Researcher: Which surface of the target does the binder cover?

Modeller: The target is a putative PIN family toxin component of a toxin-antitoxin system from Rubrivirga. The binder, a nanobody, covers a mostly helical patch with hydrophobic side chains in the middle, an acidic stretch on one side and arginines on the other.

Researcher: The target sequence is MSSPRCVVDTNVLISAGLFRDRGPRRLVEWVIRYGTLLASEETVKEFRSRFVGRDKFDRYLPKESREEFVVEVIEDSEVVAVTTRLALCRDPDDDRFAELALDGAADVVVTGNTRDFPADIRGIPVVTPAAFVERYVGR

The starting nanobody is EVQLVESGGGLVQAGGSLGLSCSASGLDFSFYRMGWYRQAPGKQREFVARIRRNGRAFYADTVKGRFTISRDNAKNTVYLQMNSLKPEDTAVYYCSSKFVFQGPYWGQGTLVTVSS

Folding the sequences together gives this model.
């Protein structure tokens, strides 16, 4: 099986950064190791803004540690120049993940909020972290 | 267990060149970001160079254009070629490795002395 090209939404990335013994961390490590983590300018800005730029995570991790995690994830990702614009999601702010998936030739989009997305994005499946782990990380 | 072993340090005159290498074991080398840091006496350890698994390299401003980091995944080895050396480059040079959620791991260091 070829290495999957993956879009992973911001909440899954944040969970991976915060919680050592949970599925999101396994998923993100697996994708970086065996697949391709896709990113765009817009998804990077959202990730940094939400994880580093907000005080709500100060009680879990110092700001400097959160910044280091963001930098490490982005350095290990493929940044795609996104030009497609879509209006597919219930929350319009989530359209950037669909746009990234299309322009980045993603094999899968991973989100904990699959109800916000159509079931697929022009043939690209949208799955939960649990479903991703079952299919790709296995057994 | 992860082991990083540096070699190639020594005494060199200013303007000269020196090549460092670092052999890695106990890790799946091709996945790891590899790097070089240095520590002069009485100073904090500072970043020198880093190379990602895809070969993209990053350098501290103080060494850009003079130092080159490279890697050979088949040999589990990272290299630092140092050219146009200056007395301020005198330090113990440490090999490092990092992967998301793993490390950082450090070598024992190799001394580089640059005489004027």
């Amino acid at each position: 099986m070829s290495s999957p090209r993956c879009v992973v939404d911001t909440n899954v990335l944040i969970s991976a950064g915060l919680f050592r013994d949970r599925g999101p961390r396994r998923l993100v490590e697996w994708v970086i190791r065996y697949g391709t983590l896709l990113a765009s300018e817009e998804t990077v800005k959202e990730f940094r803004s939400r994880f580093v730029g907000r005080d709500k995570f100060d009680r879990y991790l110092p700001k400097e540690s959160r910044e280091e995690f963001v930098v490490e994830v982005i350095e290990d990702s493929e940044v795609v120049a996104v030009t497609t614009r879509l209006a597919l999601c219930r929350d319009p702010d989530d359209d950037r993940f669909a746009e990234l998936a299309l322009d980045g030739a993603a094999d899968v989009v991973v989100t904990g909020n699959t109800r916000d997305f159509p079931a697929d994005i022009r043939g690209i499946p949208v799955v939960t972290p649990a479903a991703f782990v079952e299919r790709y990380v296995g057994r | 267990e992860v082991q990083l072993v540096e070699s190639g340090g020594g005494l060199v005159q200013a303007g000269g060149s020196l090549g460092l290498s670092c052999s890695a074991s106990g890790l799946d080398f091709s996945f790891y970001r590899m790097g070089w840091y240095r520590q002069a006496p009485g100073k904090q350890r500072e970043f020198v160079a880093r190379i990602r698994r895809n070969g993209r390299a990053f350098y501290a401003d103080t060494v850009k254009g003079r130092f080159t980091i490279s890697r050979d995944n088949a040999k589990n080895t990272v290299y630092l070629q140092m050219n146009s050396l200056k007395p301020e480059d005198t330090a113990v040079y440490y090999c490092s490795s990092k992967f998301v959620f793993q490390g950082p791991y450090w070598g024992q260091g190799t001394l580089v002395t640059v005489s004027s």

Numbering runs sequentially along each chain, with no antibody scheme. How do the two meet, and how do we know?

Modeller: All structures and outcomes here are computed, and none has been checked by experiment. The binder's R33, R50, R52 and K98 face the target's acidic E72, E75 and D76, while F99, V100 and F101 in CDR3 rest on the neighbouring helical surface. Both chains have an R33, so I say whose is meant. Each variant is compared with the template, the best design so far.

Researcher: Take R to Y at binder position 33, in CDR1, with F to R at position 99.

Modeller: The binder's R33 forms salt bridges with the target's E75 and D76, and F99 lies against the target's I32 and R33. Predicted affinity falls sharply, and no reliable pose emerges. The variant removes a positive charge from the acidic stretch and puts one beside a target arginine, so either substitution could be responsible.

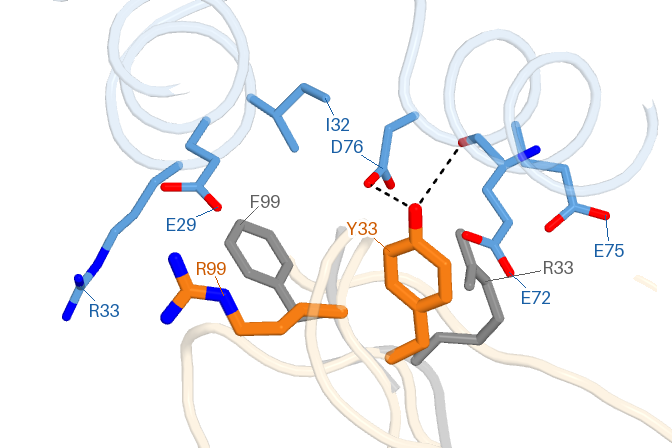
R to Y at 33 and F to R at 99 near the target's I32, R33, E75 and D76, with old side chains gray, new ones orange and target residues blue. Here and below, any dashes link polar atoms that lie close in one sampled model; the discussion ignores those that don't recur across predictions.

Researcher: What about R to S at position 33, with R to G at position 53 in CDR2?

Modeller: The first arginine has those same salt bridges, and R53 hydrogen-bonds to the backbone of the target's I32. This is a far poorer predicted binder, with no dependable placement. Serine and glycine lack both the reach and the charge of arginine, though their effects cannot be separated.

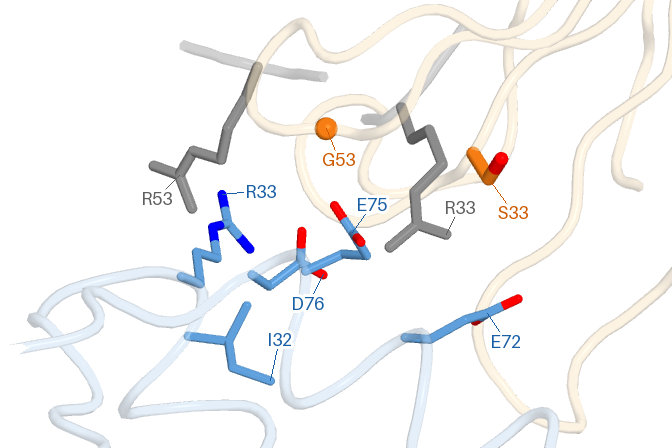
R to S at 33 and R to G at 53, with the target's I32, E75 and D76.

Researcher: And F to V at position 31, in CDR1, with F to I at position 99?

Modeller: F31 rests on the target's R33 and Y34, and F99 on its I32 and R33. Predicted affinity rises, and this variant becomes the template. V31 only grazes the target, while I99 sits against the target's R33 and D76. The binder's R52 trades its backbone hydrogen bond to E75 for a salt bridge, and R53 now lies against D76. Smaller side chains may let the loops settle closer to the acidic stretch, but neither substitution can be credited alone.

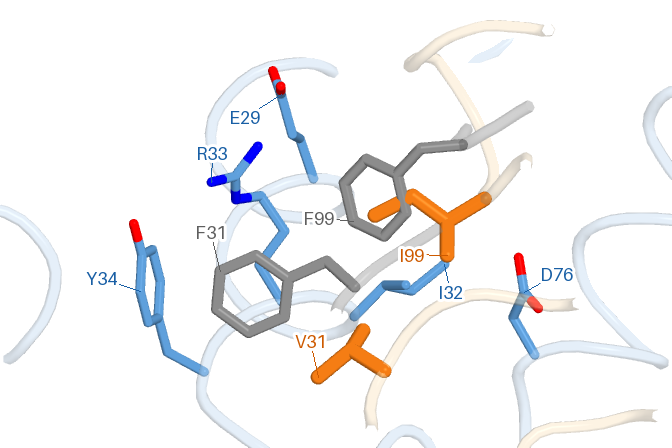
F to I at 99 and F to V at 31, with the target's I32, R33, Y34 and D76.

Researcher: Suppose K goes to N at position 98, and V to N at position 100.

Modeller: K98 forms a salt bridge with the target's E72. V100 nestles among the target's I32, F69, E72, V73 and D76, and its backbone hydrogen-bonds to D76. There is a steep drop in predicted affinity, and the pose is uncertain. Losing a charge pair and putting a polar amide into a largely hydrophobic site are both plausible causes.

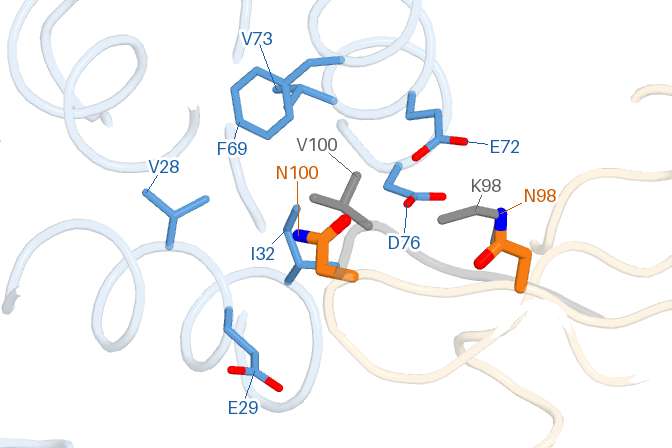
V to N at 100 and K to N at 98, laid onto the template's pose, with the target's I32, F69, E72 and V73.

Researcher: How about R to K at position 53, with F to S at position 58?

Modeller: R53 bonds to the backbone of the target's I32 and now also pairs with D76. F58, in CDR2, has no lasting contact. The result is a better predicted binder, and both substitutions enter the template. K53 gives up D76 but hydrogen-bonds to the backbone of the target's I32, R33 and G35, while S58 stays clear of the interface. Lysine probably suits the exposed carbonyls at this helix end, although a contribution from serine cannot be excluded. The binder's R33 now pairs with E72 and D76.

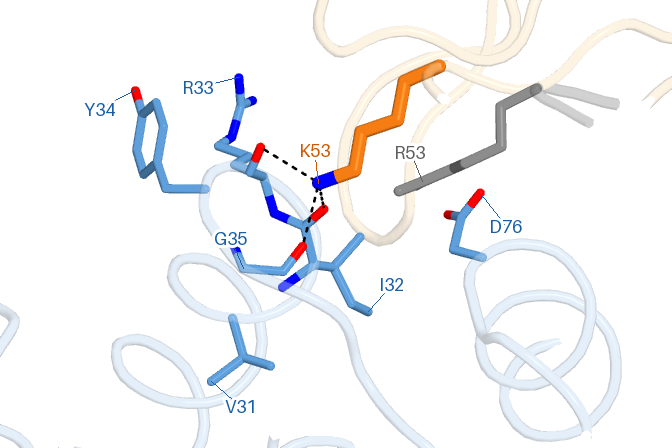
R to K at 53, with the target's I32, R33, G35 and D76.

Researcher: What does V to D at position 31 do, together with F to W at position 101?

Modeller: V31 now leans on the target's R33, and F101 lies against its A16, R25, E29 and F69. Predicted affinity falls a long way. Yet D31 gains a salt bridge with the target's R33, and W101 keeps the old neighbours and adds V28. The binder's V100 loses touch with V73, so the larger ring may shift CDR3, but the contacts do not fully explain the loss.

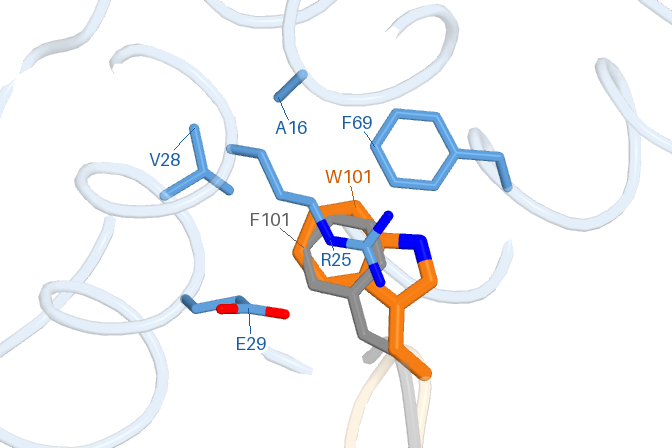
F to W at 101, with the target's A16, R25, V28, E29 and F69.

Researcher: Consider V to R at position 100, by itself.

Modeller: The valine sits among the target's I32, F69 and V73, flanked by E72 and D76. Arginine makes a much poorer predicted binder, without a trustworthy pose. Despite the nearby acids, this site seems to need a compact nonpolar side chain, which also fits the asparagine variant.

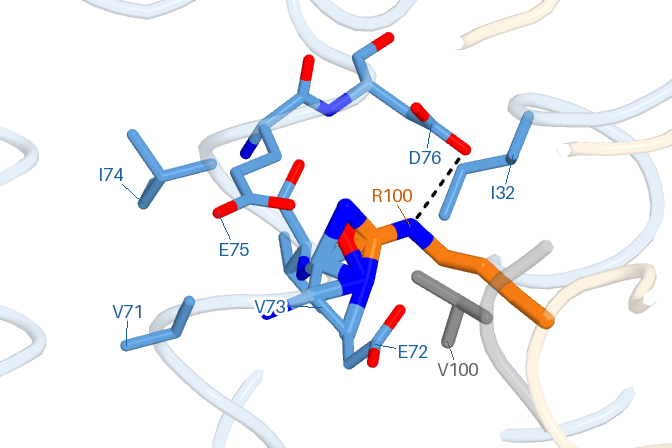
V to R at 100, with the target's I32, E72, V73 and D76.

Researcher: And R to K at position 33, with I to Y at position 99?

Modeller: The binder's R33 bridges E72 and D76, and I99 contacts the target's I32 and R33. Predicted affinity falls heavily, and the binder finds no convincing position. Lysine keeps the charge but may not span two acids as arginine's broad tip can. Tyrosine may equally be too bulky.

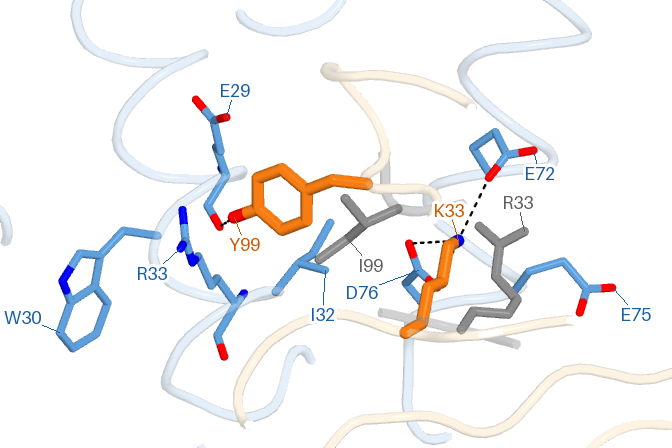
I to Y at 99 and R to K at 33, with the target's I32, R33, E72 and D76.

Researcher: What of Y to L at position 32, in CDR1, with F to M at position 101?

Modeller: Y32 only brushes the target's R33, whereas F101 covers the patch around A16 and F69. This variant is a far poorer predicted binder, and its pose is unresolved. Flexible methionine may fill that patch less well than a flat ring, or Y32 may support the binder's own loops.

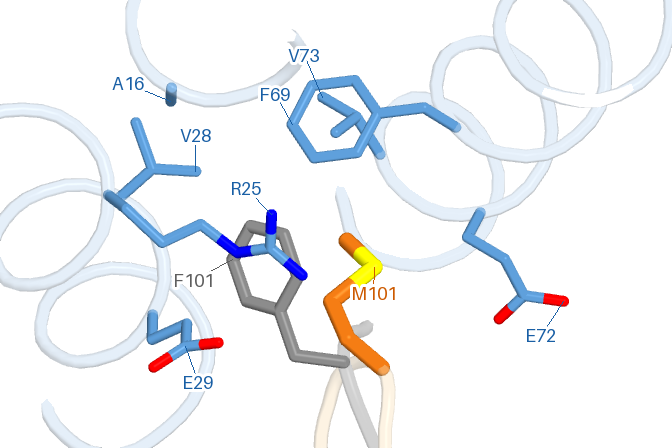
F to M at 101, with the target's A16, R25, V28, E29 and F69.

Researcher: Then Y to E at position 32, with R to P at position 56 in CDR2?

Modeller: Both have only glancing contacts, Y32 with the target's R33 and R56 with its S77 and E78. The fall in predicted affinity is large. E32 forms a salt bridge with the target's R33, and P56 makes no stable contact. Meanwhile the binder's I99 loses its hold on the target's I32 and R33, and the binder's R33 swaps E72 for E75. The new charge pair apparently fails to offset that rearrangement, which either substitution could cause.

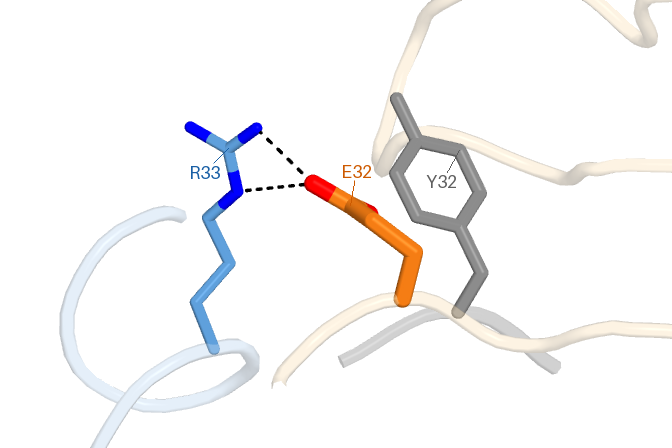
Y to E at 32, with the target's R33.

Researcher: What happens with Q to P at position 102, in CDR3?

Modeller: In the template, Q102 just skims the target's E29 and R33. Predicted affinity plunges, and no pose is credible. With so little contact to lose, the likely cause is proline constraining the backbone next to V100 and F101.

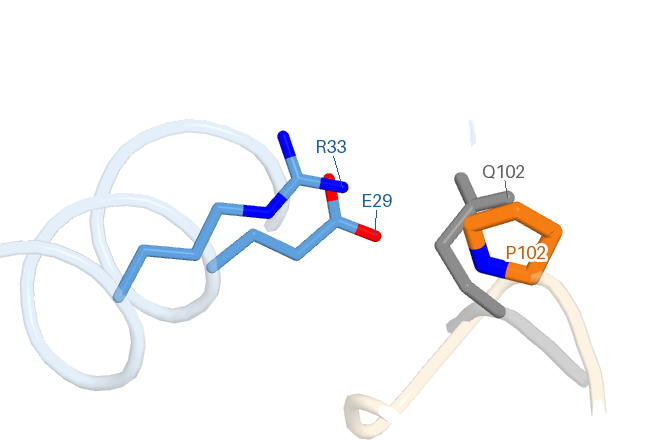
Q to P at 102, with the target's E29 and R33.

Researcher: And K to M at position 98?

Modeller: K98 both lies against the target's E72 and forms a salt bridge with it. Methionine gives a poorer predicted binder. It still touches E72, but the salt bridge is gone, which suggests that the charge itself matters.

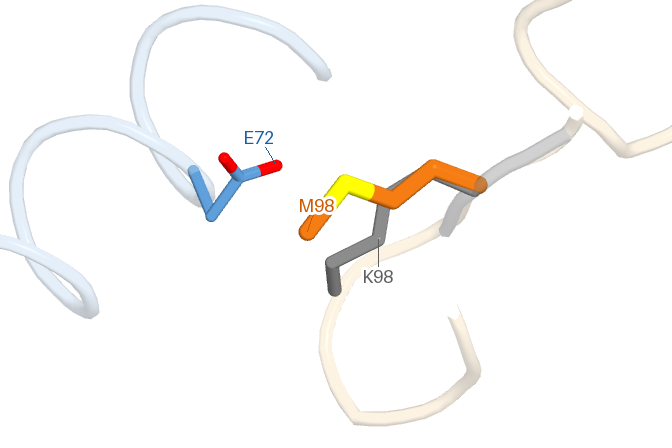
K to M at 98, with the target's E72.

Researcher: Take D to E at position 28, in CDR1, with I to F at position 99.

Modeller: D28 hardly reaches the target's Y34, and I99 rests on its I32 and R33. Predicted affinity falls. E28 pairs with the target's R33 and F99 adds a contact with E29, but V100 loses E72, V73 and D76. The ring may lever its neighbour out of place. That fits the earlier variants at 99, though none changes that position alone.

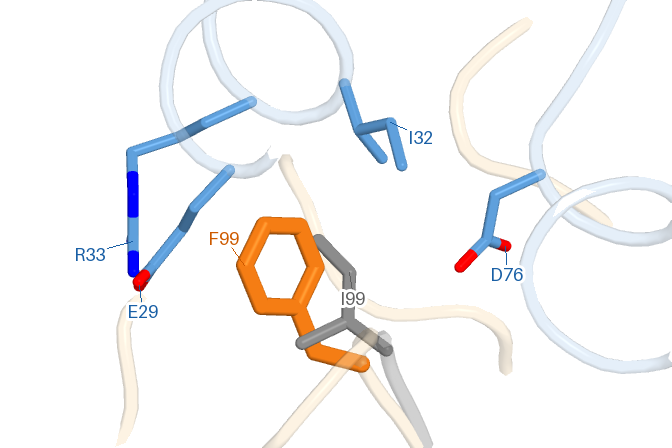
I to F at 99, with the target's E29, I32, R33 and D76.

Researcher: How does Q to E at position 102 fare?

Modeller: The glutamine makes only light contact with the target's E29 and R33. Glutamate raises predicted affinity, and the template takes it on. E102 forms a salt bridge with the target's R33. Being nearly the same shape as glutamine, it probably adds the charge pair without disturbing the loop.

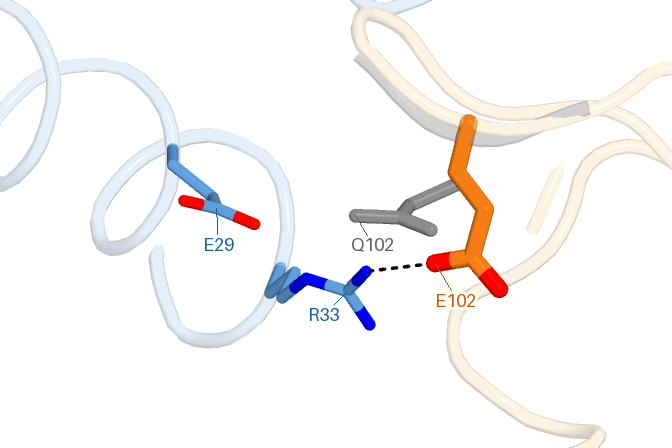
Q to E at 102, with the target's E29 and R33.

Researcher: And R to Q at position 52, in CDR2?

Modeller: R52 holds the target's E75 through a salt bridge and a hydrogen bond to its backbone. This variant is a poorer predicted binder. Q52 still hydrogen-bonds to E75, but the charge pair disappears and the binder's R33 no longer lies against E75. A neutral amide seems a weaker partner for this acid.

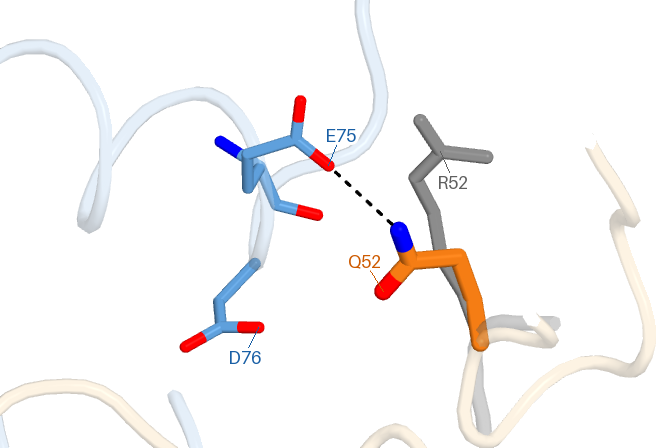
R to Q at 52, with the target's E75 and D76.

Researcher: Which design comes out best overall?

Modeller: The one carrying V31, K53, S58, I99 and E102. It is a far better predicted binder than the start, although confidence in its interface is only moderate. Its sequence is EVQLVESGGGLVQAGGSLGLSCSASGLDFSVYRMGWYRQAPGKQREFVARIRKNGRASYADTVKGRFTISRDNAKNTVYLQMNSLKPEDTAVYYCSSKIVFEGPYWGQGTLVTVSS

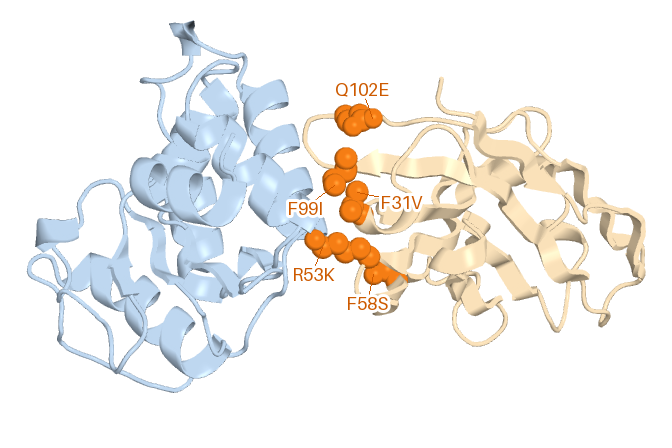
The whole final complex, with the target pale blue, the binder pale orange and side chains that differ from the start as orange spheres.

Researcher: So what does this target want from a binder?

Modeller: The predictions favor positive charges facing the target's E72, E75 and D76, from arginines at binder positions 33, 50 and 52 and lysine at 98. The evidence is most direct for 52 and 98, while 50 is untested. They favor a compact valine at 100 against the target's I32 and F69. Paired substitutions also point to phenylalanine at 101, modest aliphatic residues at 31 and 99, tyrosine at 32, and lysine at 53 for the helix end. Glutamate at 102 suits the target's R33.

They disfavor neutralizing those positive charges, polar or long side chains at 100, proline at 102, and probably bulky rings at 99. A salt bridge to the target's R33 is not enough by itself: variants making one from 28, 31 or 32 all lose CDR3 contacts and are poorer predicted binders.